The target is the phage head-tail joining protein domain-containing protein from Phycisphaerae bacterium RAS1.

Target sequence: MNLHAALDLHRDTLRGLSTKVTYGRGTARVIVTAFRDATRSAEGDESGGVVSVRTDDWIVDRADLVLEGALIEPRAGDVIREAVDGGVNVYEVVAIAGQPPARPSGNDPRRLRIHTQWIATEAPS

Starting nanobody, numbered sequentially rather than by an antibody scheme: EVQLVESGGGLVQAGGSLRLSCVASGITIEISLMAWYRQPPGNERDWVATIIDDSTIYADSVKGRFTVSRDNAKNTLYLQMNSLEPEDTATYYCWDHFSKIWGQGTLVTVSS

Modelled complex:
């Protein structure tokens, strides 16, 4: 497999892992293409022990994060909504275990890794 | 104020087709996470289909027979229903997952 074919296959694999989600802050919303991932880290608990903390991560193009006409920085408390069968998974953007709400994804400043935690699966009542 | 208004329901024979419309105001359908639900007589509201951008997902019972689409210029969501069966008889509702607003519903009756 030559280098060009290997890079194309790698790019196609990453594309196959993407999904559309809504990114929201208050009443503002935007649809973005995101790649799912995870980050695992350690944090002290209230009893003085150490626990493993895991976030659901979303890798997005920075340029797509436009709310009400303005390019924004992810903020703790923002929400990502992911459509699922019969409902919507809701994730809150978090800053935990010494991590900011988002950081550059690898060495590419055009992409952000947004740290979230699942808070609900919603369906109309 | 967000409003969703469904239309296009009616009486149709089994095997027939209908297209439902949901006209939205107060939200922009193009950037919304929208869904169709239905409530059969005497039963709970069931999920039918969801659309986000150009991506759609369908309940297994309607997959291959129903298609969701939209016209962004008219701010209108559509449900094309083909090969209708008596079990498709229900009041059909559109739903915006962000504003959490229902439409008023449109009744579809499929006779054998």
């Amino acid at each position: 497999m030559n280098l060009h074919a290997a890079l194309d296959l790698h790019r196609d694999t990453l594309r196959g892992l993407s999904t559309k989600v809504t990114y929201g802050r208050g009443t503002a919303r935007v649809i973005v293409t995101a790649f799912r991932d995870a980050t695992r880290s350690a944090e002290g608990d209230e009893s003085g022990g150490v626990v493993s903390v895991r976030t659901d991560d979303w890798i997005v193009d920075r340029a797509d994060l436009v709310l009400e006409g303005a390019l924004i920085e992810p903020r703790a408390g923002d929400v990502i909504r992911e459509a699922v069968d019969g409902g919507v998974n809701v994730y809150e953007v978090v800053a935990i275990a010494g991590q900011p709400p988002a950081r550059p994804s690898g060495n590419d400043p055009r992409r952000l890794r947004i740290h979230t935690q699942w808070i609900a699966t919603e369906a109309p009542s | 104020e967000v409003q969703l208004v469904e239309s296009g329901g009616g009486l149709v024979q089994a095997g027939g087709s209908l297209r439902l419309s949901c006209v939205a105001s107060g939200i922009t359908i193009e950037i919304s996470l929208m869904a169709w639900y239905r409530q059969p007589p005497g039963n709970e509201r069931d999920w039918v289909a969801t659309i986000i951008d150009d991506s759609t997902i369908y309940a297994d019972s309607v997959k291959g027979r129903f298609t969701v689409s939209r016209d962004n210029a008219k701010n209108t969501l559509y449900l094309q229903m083909n090969s209708l069966e008596p079990e498709d008889t229900a009041t059909y509702y559109c739903w915006d997952h962000f504003s959490k607003i229902w439409g008023q519903g449109t009744l579809v009756t499929v006779s054998s």

All structures and outcomes here are computed predictions, not laboratory measurements.

## Candidate 1: I31E

If the binder carried I31E, would its predicted binding get stronger?

Prediction: No, it would weaken sharply. In the baseline, which is the starting design, I31 of the binder's CDR1 loop packs against target R29. Glutamate could in principle pair with that arginine, but the candidate finds no reliable pose. The nonpolar surface of isoleucine may matter more than an opposite charge.

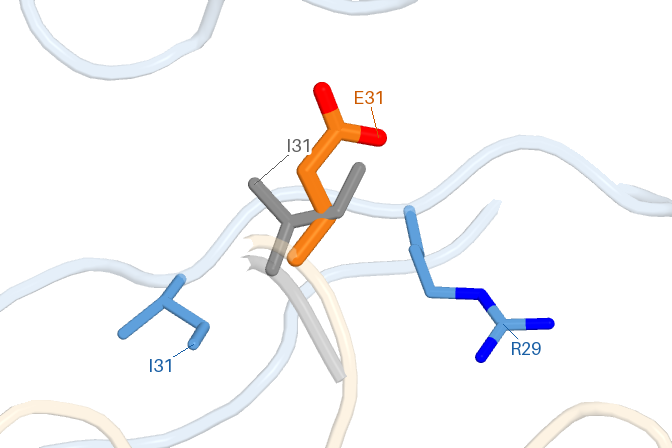
Binder edit I31E overlaid on the baseline pose, with the old side chain gray, the new one orange, and target R29 and I31 blue. These views use one predicted model apiece and draw its polar contacts as dashes; the text follows the consensus of the predictions, so the two can differ.

## Candidate 2: I31N

How does predicted affinity change with I31N?

Prediction: It falls steeply. Asparagine is close to isoleucine in size but puts a polar amide where hydrocarbon meets target R29, and the complex can no longer be modelled with confidence. Since this side chain is neutral, charge alone is unlikely to be the trouble here.

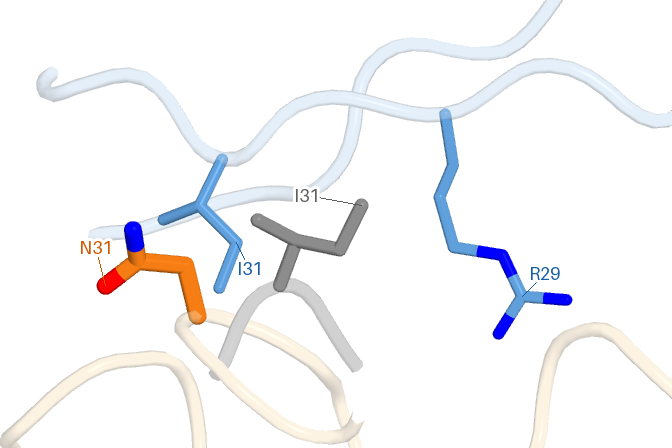
Binder edit I31N overlaid on the baseline pose, near target R29 and I31.

## Candidate 3: I57F

Does the I57F variant gain or lose predicted affinity?

Prediction: It loses a great deal. Binder I57, in CDR2, rests against A83 and V84 at the end of a target strand. Phenylalanine keeps the position hydrophobic, yet its placement on the target is uncertain. A broad, rigid ring may fit this spot poorly.

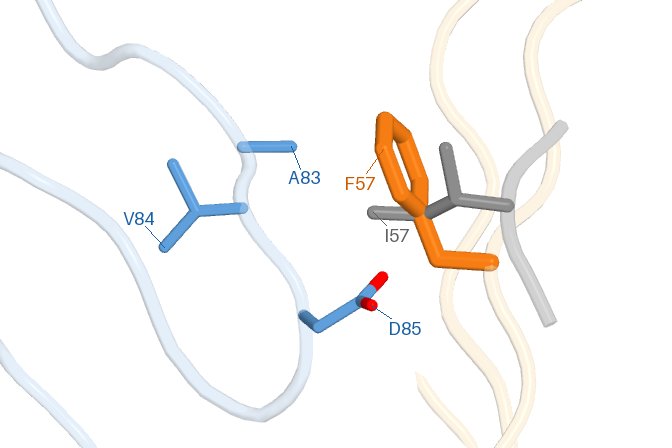
Binder edit I57F beside target A83, V84 and D85.

## Candidate 4: F98Y

Would F98Y strengthen the modelled binding?

Prediction: No, binding would be far weaker. Binder F98, in CDR3, lies against target G24, T27 and R29. Tyrosine adds only a hydroxyl, but that leaves the binder without a dependable pose. The ring's tip may have no room for the group, or no partner to repay its loss of water.

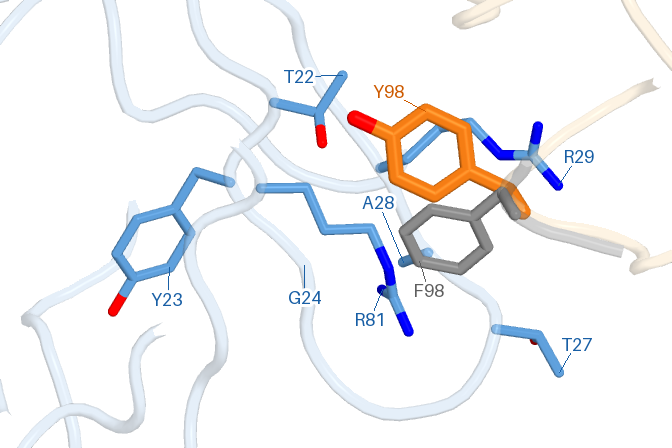
Binder edit F98Y overlaid on the baseline pose, among target residues including G24, T27 and R29.

## Candidate 5: I57A

What happens to predicted affinity with I57A?

Prediction: It drops a long way. Alanine removes most of the side chain that meets target A83 and V84, and no convincing arrangement of the two proteins emerges. A lone methyl group is probably too short to cover this patch.

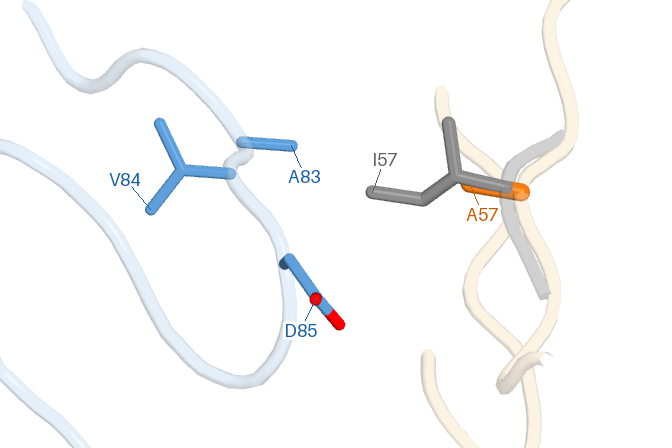
Binder edit I57A overlaid on the baseline pose, near target A83, V84 and D85.

## Candidate 6: H97K

Is the H97K variant expected to gain or lose affinity?

Prediction: It loses heavily. Binder H97, in CDR3, packs against target V88, while with lysine the binding mode becomes unclear. The compact ring may suit the valine better than a flexible chain does, and a positive charge could be unwelcome near target R81.

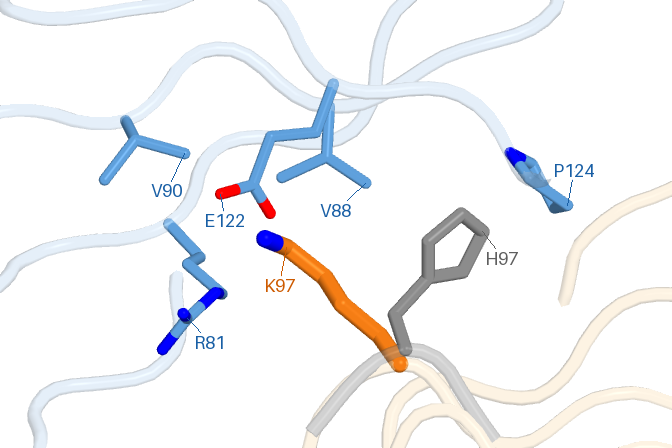
Binder edit H97K overlaid on the baseline pose, with target residues including R81, V88 and E122.

## Candidate 7: I57K

With I57K, would the binder be predicted to bind more tightly?

Prediction: Yes, much more tightly. Binder K57 packs against target A83 and V84 just as isoleucine does, and the contacts change elsewhere. Binder D54 gains a salt bridge to target K20, and binder S55 settles against the same lysine. In CDR1, binder I31 trades its packing on target R29 for a backbone hydrogen bond, S32 loses its hydrogen bond to that arginine, and L33 leaves target A83.

Lysine's slender stem may offer reach that alanine lacks, without phenylalanine's bulk. Its charge might also suit nearby target D85, though no salt bridge is seen there, so the local contacts do not explain the size of the gain. I57K is carried forward into the baseline.

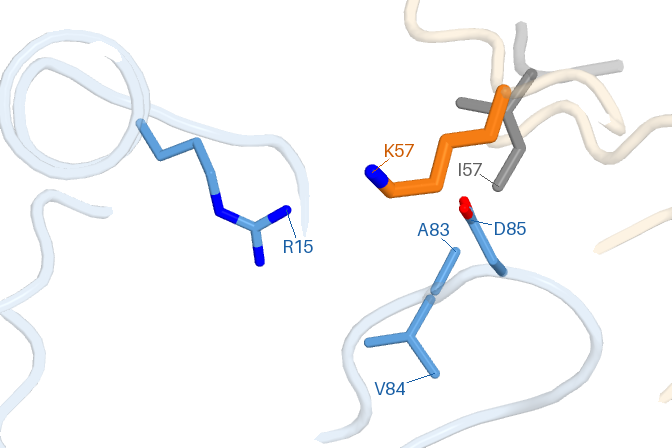
Binder edit I57K with target R15, A83, V84 and D85.

## Candidate 8: I31E

How does predicted affinity respond to I31E now that the baseline carries K57?

Prediction: It falls sharply. Binder I31 now holds target R29 through its backbone, a bond that glutamate could also make in principle. Even so, the candidate has no trustworthy pose. The isoleucine side chain may help shape CDR1 so that the backbone can reach its partner.

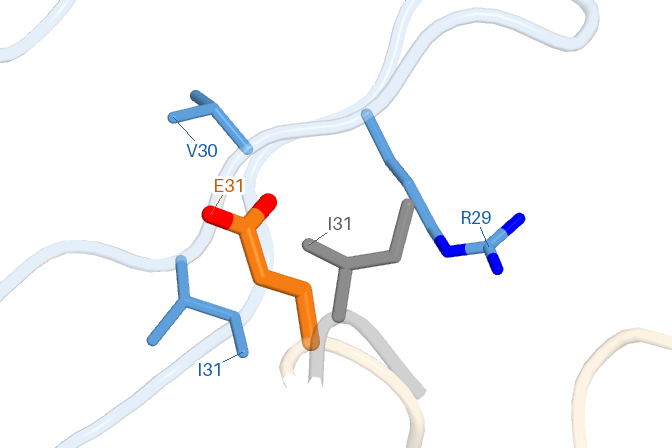
Binder edit I31E overlaid on the K57 baseline pose, near target R29, V30 and I31.

## Candidate 9: T50S

Does T50S bring a gain or a loss in computed affinity?

Prediction: A large loss. Binder T50, in CDR2, only grazes target A83, yet removing its methyl group leaves the pose in doubt. So faint a contact does not account for the result. Threonine's branched shape may instead support the binder's own structure.

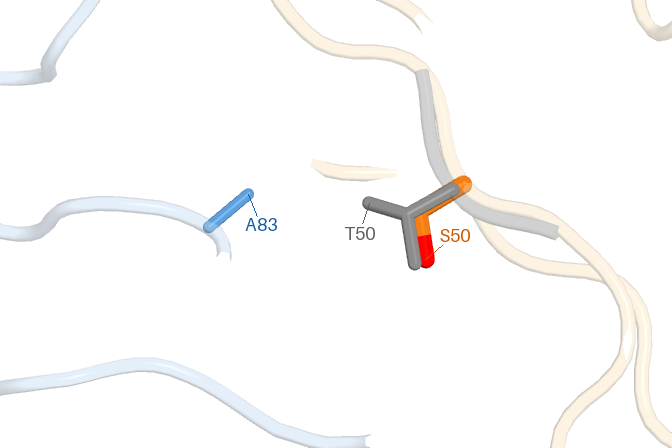
Binder edit T50S overlaid on the baseline pose, near target A83.

## Candidate 10: S55D

If the binder carried S55D, would its modelled binding get stronger?

Prediction: No, it would stay about the same. Aspartate keeps this CDR2 position against target K20 and adds a hydrogen bond to that residue's backbone. Binder I31 regains packing on target R29, and binder H97 picks up target G87. However, H97 gives up its hydrogen bond and packing with target E122, and binder F98 leaves target T22. The gains and losses appear to cancel, and the baseline keeps S55.

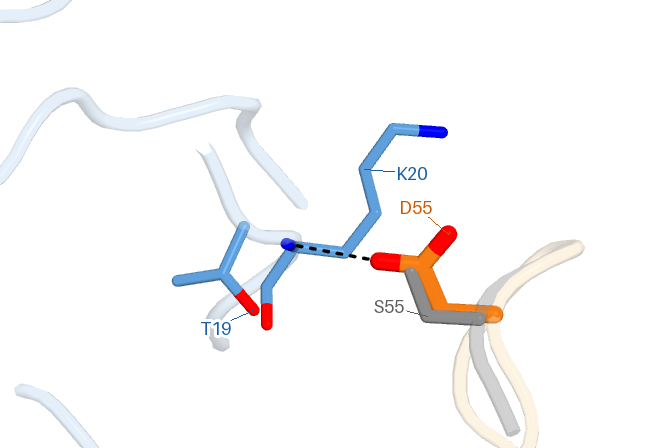
Binder edit S55D beside target T19 and K20.

## Candidate 11: W95V

What does W95V do to predicted affinity?

Prediction: It lowers it. Binder W95, at the base of CDR3, packs on target P124, whereas valine makes no lasting contact with the target. Aromatic faces pair well with proline rings, and valine is probably too small to substitute.

Elsewhere, binder D54 and S55 let go of target K20, and binder I31 exchanges its backbone bond to target R29 for packing. A restored hydrogen bond from binder S32 to R29 and new packing of binder L33 on target R81 do not seem to compensate.

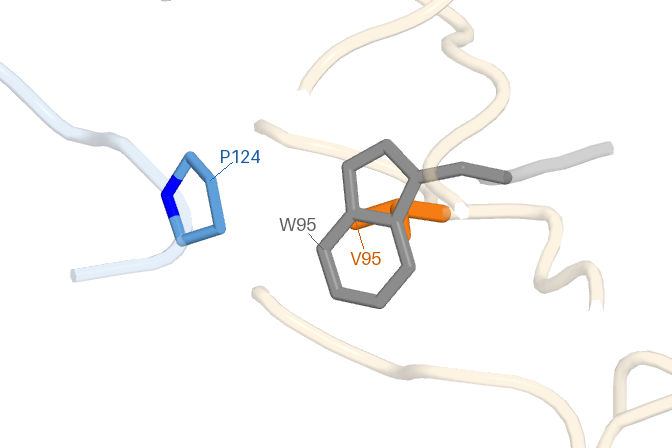
Binder edit W95V next to target P124.

## Candidate 12: I31D

Does the I31D variant gain or lose modelled affinity?

Prediction: It loses a large amount. Aspartate offers target R29 a negative charge on a shorter arm than glutamate's. In place of the baseline's backbone hydrogen bond, though, there is no well-defined complex to inspect. Shortening the acid does not appear to make up for losing the hydrophobic side chain.

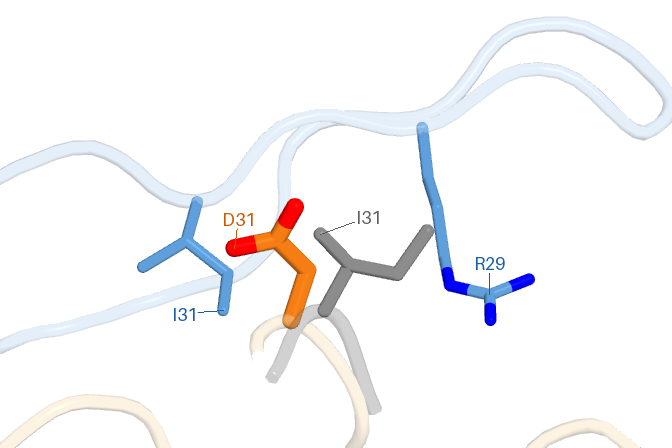
Binder edit I31D overlaid on the baseline pose, near target R29 and I31.

## Candidate 13: I52Y

Would I52Y make the predicted binding stronger?

Prediction: No, it would weaken greatly. Binder I52, in CDR2, nestles against K20, V21 and I31 on the target's strands. With tyrosine, the binder cannot be placed reliably. This largely nonpolar site probably fits a compact aliphatic group better than a long ring with a polar tip.

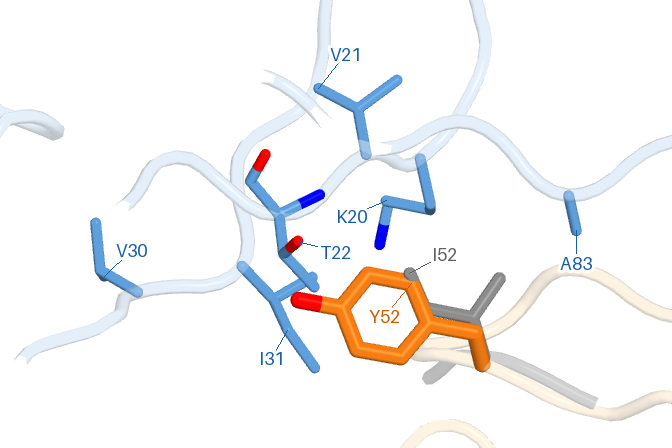
Binder edit I52Y overlaid on the baseline pose, among target residues including K20, V21 and I31.

## Candidate 14: L33I

Which way does predicted affinity move with L33I?

Prediction: It rises. In the baseline, binder L33 of CDR1 packs only on target V88. Isoleucine keeps that contact and also reaches target T22 and R81, while binder I31 adds packing on target R29 to its backbone bond. The two side chains are isomers, so the benefit probably comes from shape, with branching closer to the backbone fitting these strands better. L33I joins I57K in the baseline.

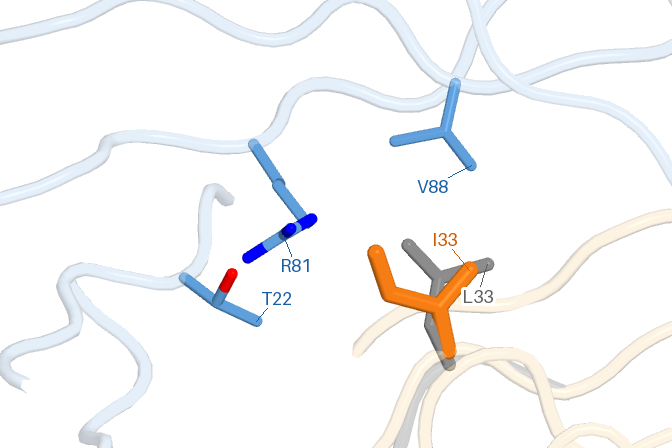
Binder edit L33I with target T22, R81 and V88.

## Candidate 15: I31S

Is I31S predicted to gain or lose affinity?

Prediction: It loses affinity. Serine preserves the backbone hydrogen bond to target R29 but gives up the packing that binder I31 makes there. This suggests that the side chain contributes in its own right, in keeping with the other polar replacements at this position. The loss is milder than theirs, although the baseline also differs.

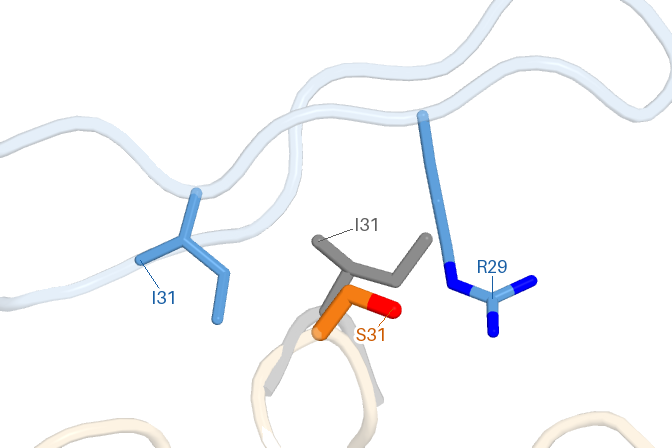
Binder edit I31S beside target R29 and I31.

## Candidate 16: D54R

If the binder carried D54R, would its computed binding get stronger?

Prediction: No, it would weaken instead. Binder D54, in CDR2, forms a salt bridge with target K20. Arginine finds no stable partner on the target, and neighboring binder S55 loses its contact with K20 too. Turning an attraction into a likely repulsion is the simplest explanation.

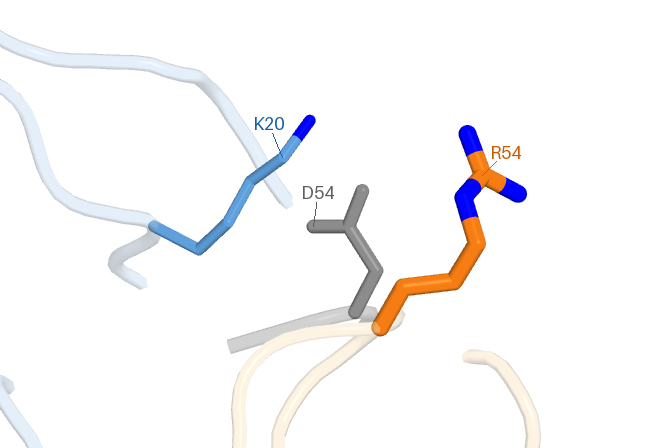
Binder edit D54R near target K20.

## Candidate 17: W95F

How does predicted affinity change with W95F?

Prediction: It holds roughly steady. Phenylalanine packs on target P124 as tryptophan does, suggesting that a smaller aromatic ring suffices where valine does not. Binder S32 gains a hydrogen bond to target R29, and binder H97 moves its contacts from target E122, including the hydrogen bond, to G87 and P124. With no clear advantage, the baseline keeps W95.

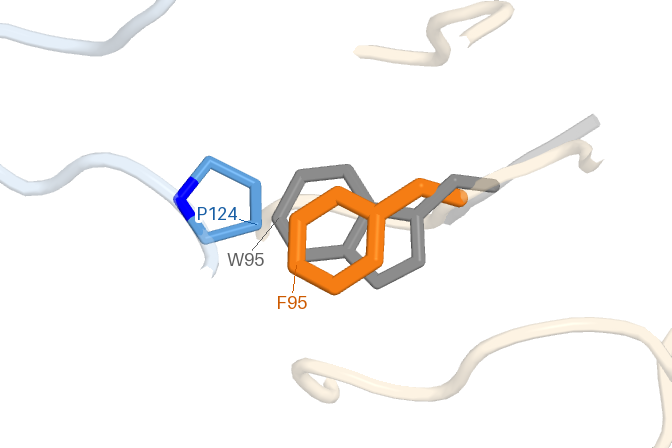
Binder edit W95F against target P124.

## What the predictions favor

The best design overall is candidate 14, carrying L33I/I57K. Its interface is modelled with confidence, and its predicted binding is far stronger than that of the starting design.

Final sequence: EVQLVESGGGLVQAGGSLRLSCVASGITIEISIMAWYRQPPGNERDWVATIIDDSTKYADSVKGRFTVSRDNAKNTLYLQMNSLEPEDTATYYCWDHFSKIWGQGTLVTVSS

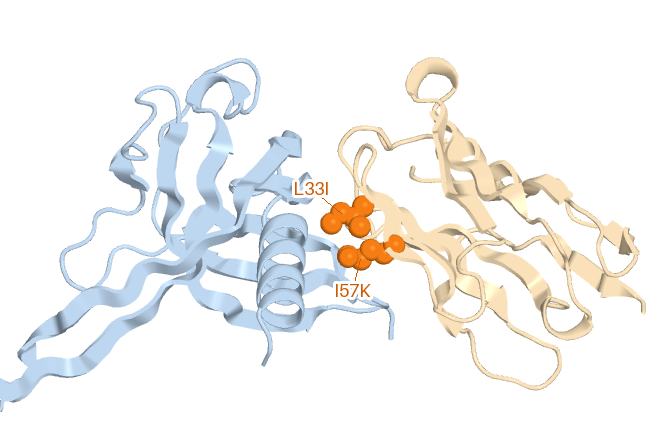
The whole final complex, with the target pale blue, the binder pale orange, and the changed side chains I33 and K57 as orange spheres.

On the target's strands, the predictions favor closely fitted nonpolar side chains. These are binder I31 against target R29, binder I33 against target T22, R81 and V88, and binder I52 against target K20, V21, T22 and I31. Binder position 57, over target A83 and V84, does best with lysine's long, flexible chain.

Rings carry much of the remaining interface. Target P124 favors tryptophan or phenylalanine at binder 95, with framework Y37 and W102 alongside. Binder F98 covers target T22, R29 and R81, and binder H97 packs on target V88 and hydrogen bonds to E122. Target K20 favors an acid at binder 54, next to D53. The salt bridges from binder D53 to target K20 and binder K100 to target E122 are untested by edits, as are the framework contacts, including binder W47 on target D85 and G86.

In the binder, the predictions argue against polar or acidic residues at 31, serine at 50, tyrosine at 52 or 98, arginine at 54, alanine or phenylalanine at 57, valine at 95 and lysine at 97. Even a single methyl or hydroxyl can matter, so they favor keeping the close fit over trading it for a hoped-for polar bond.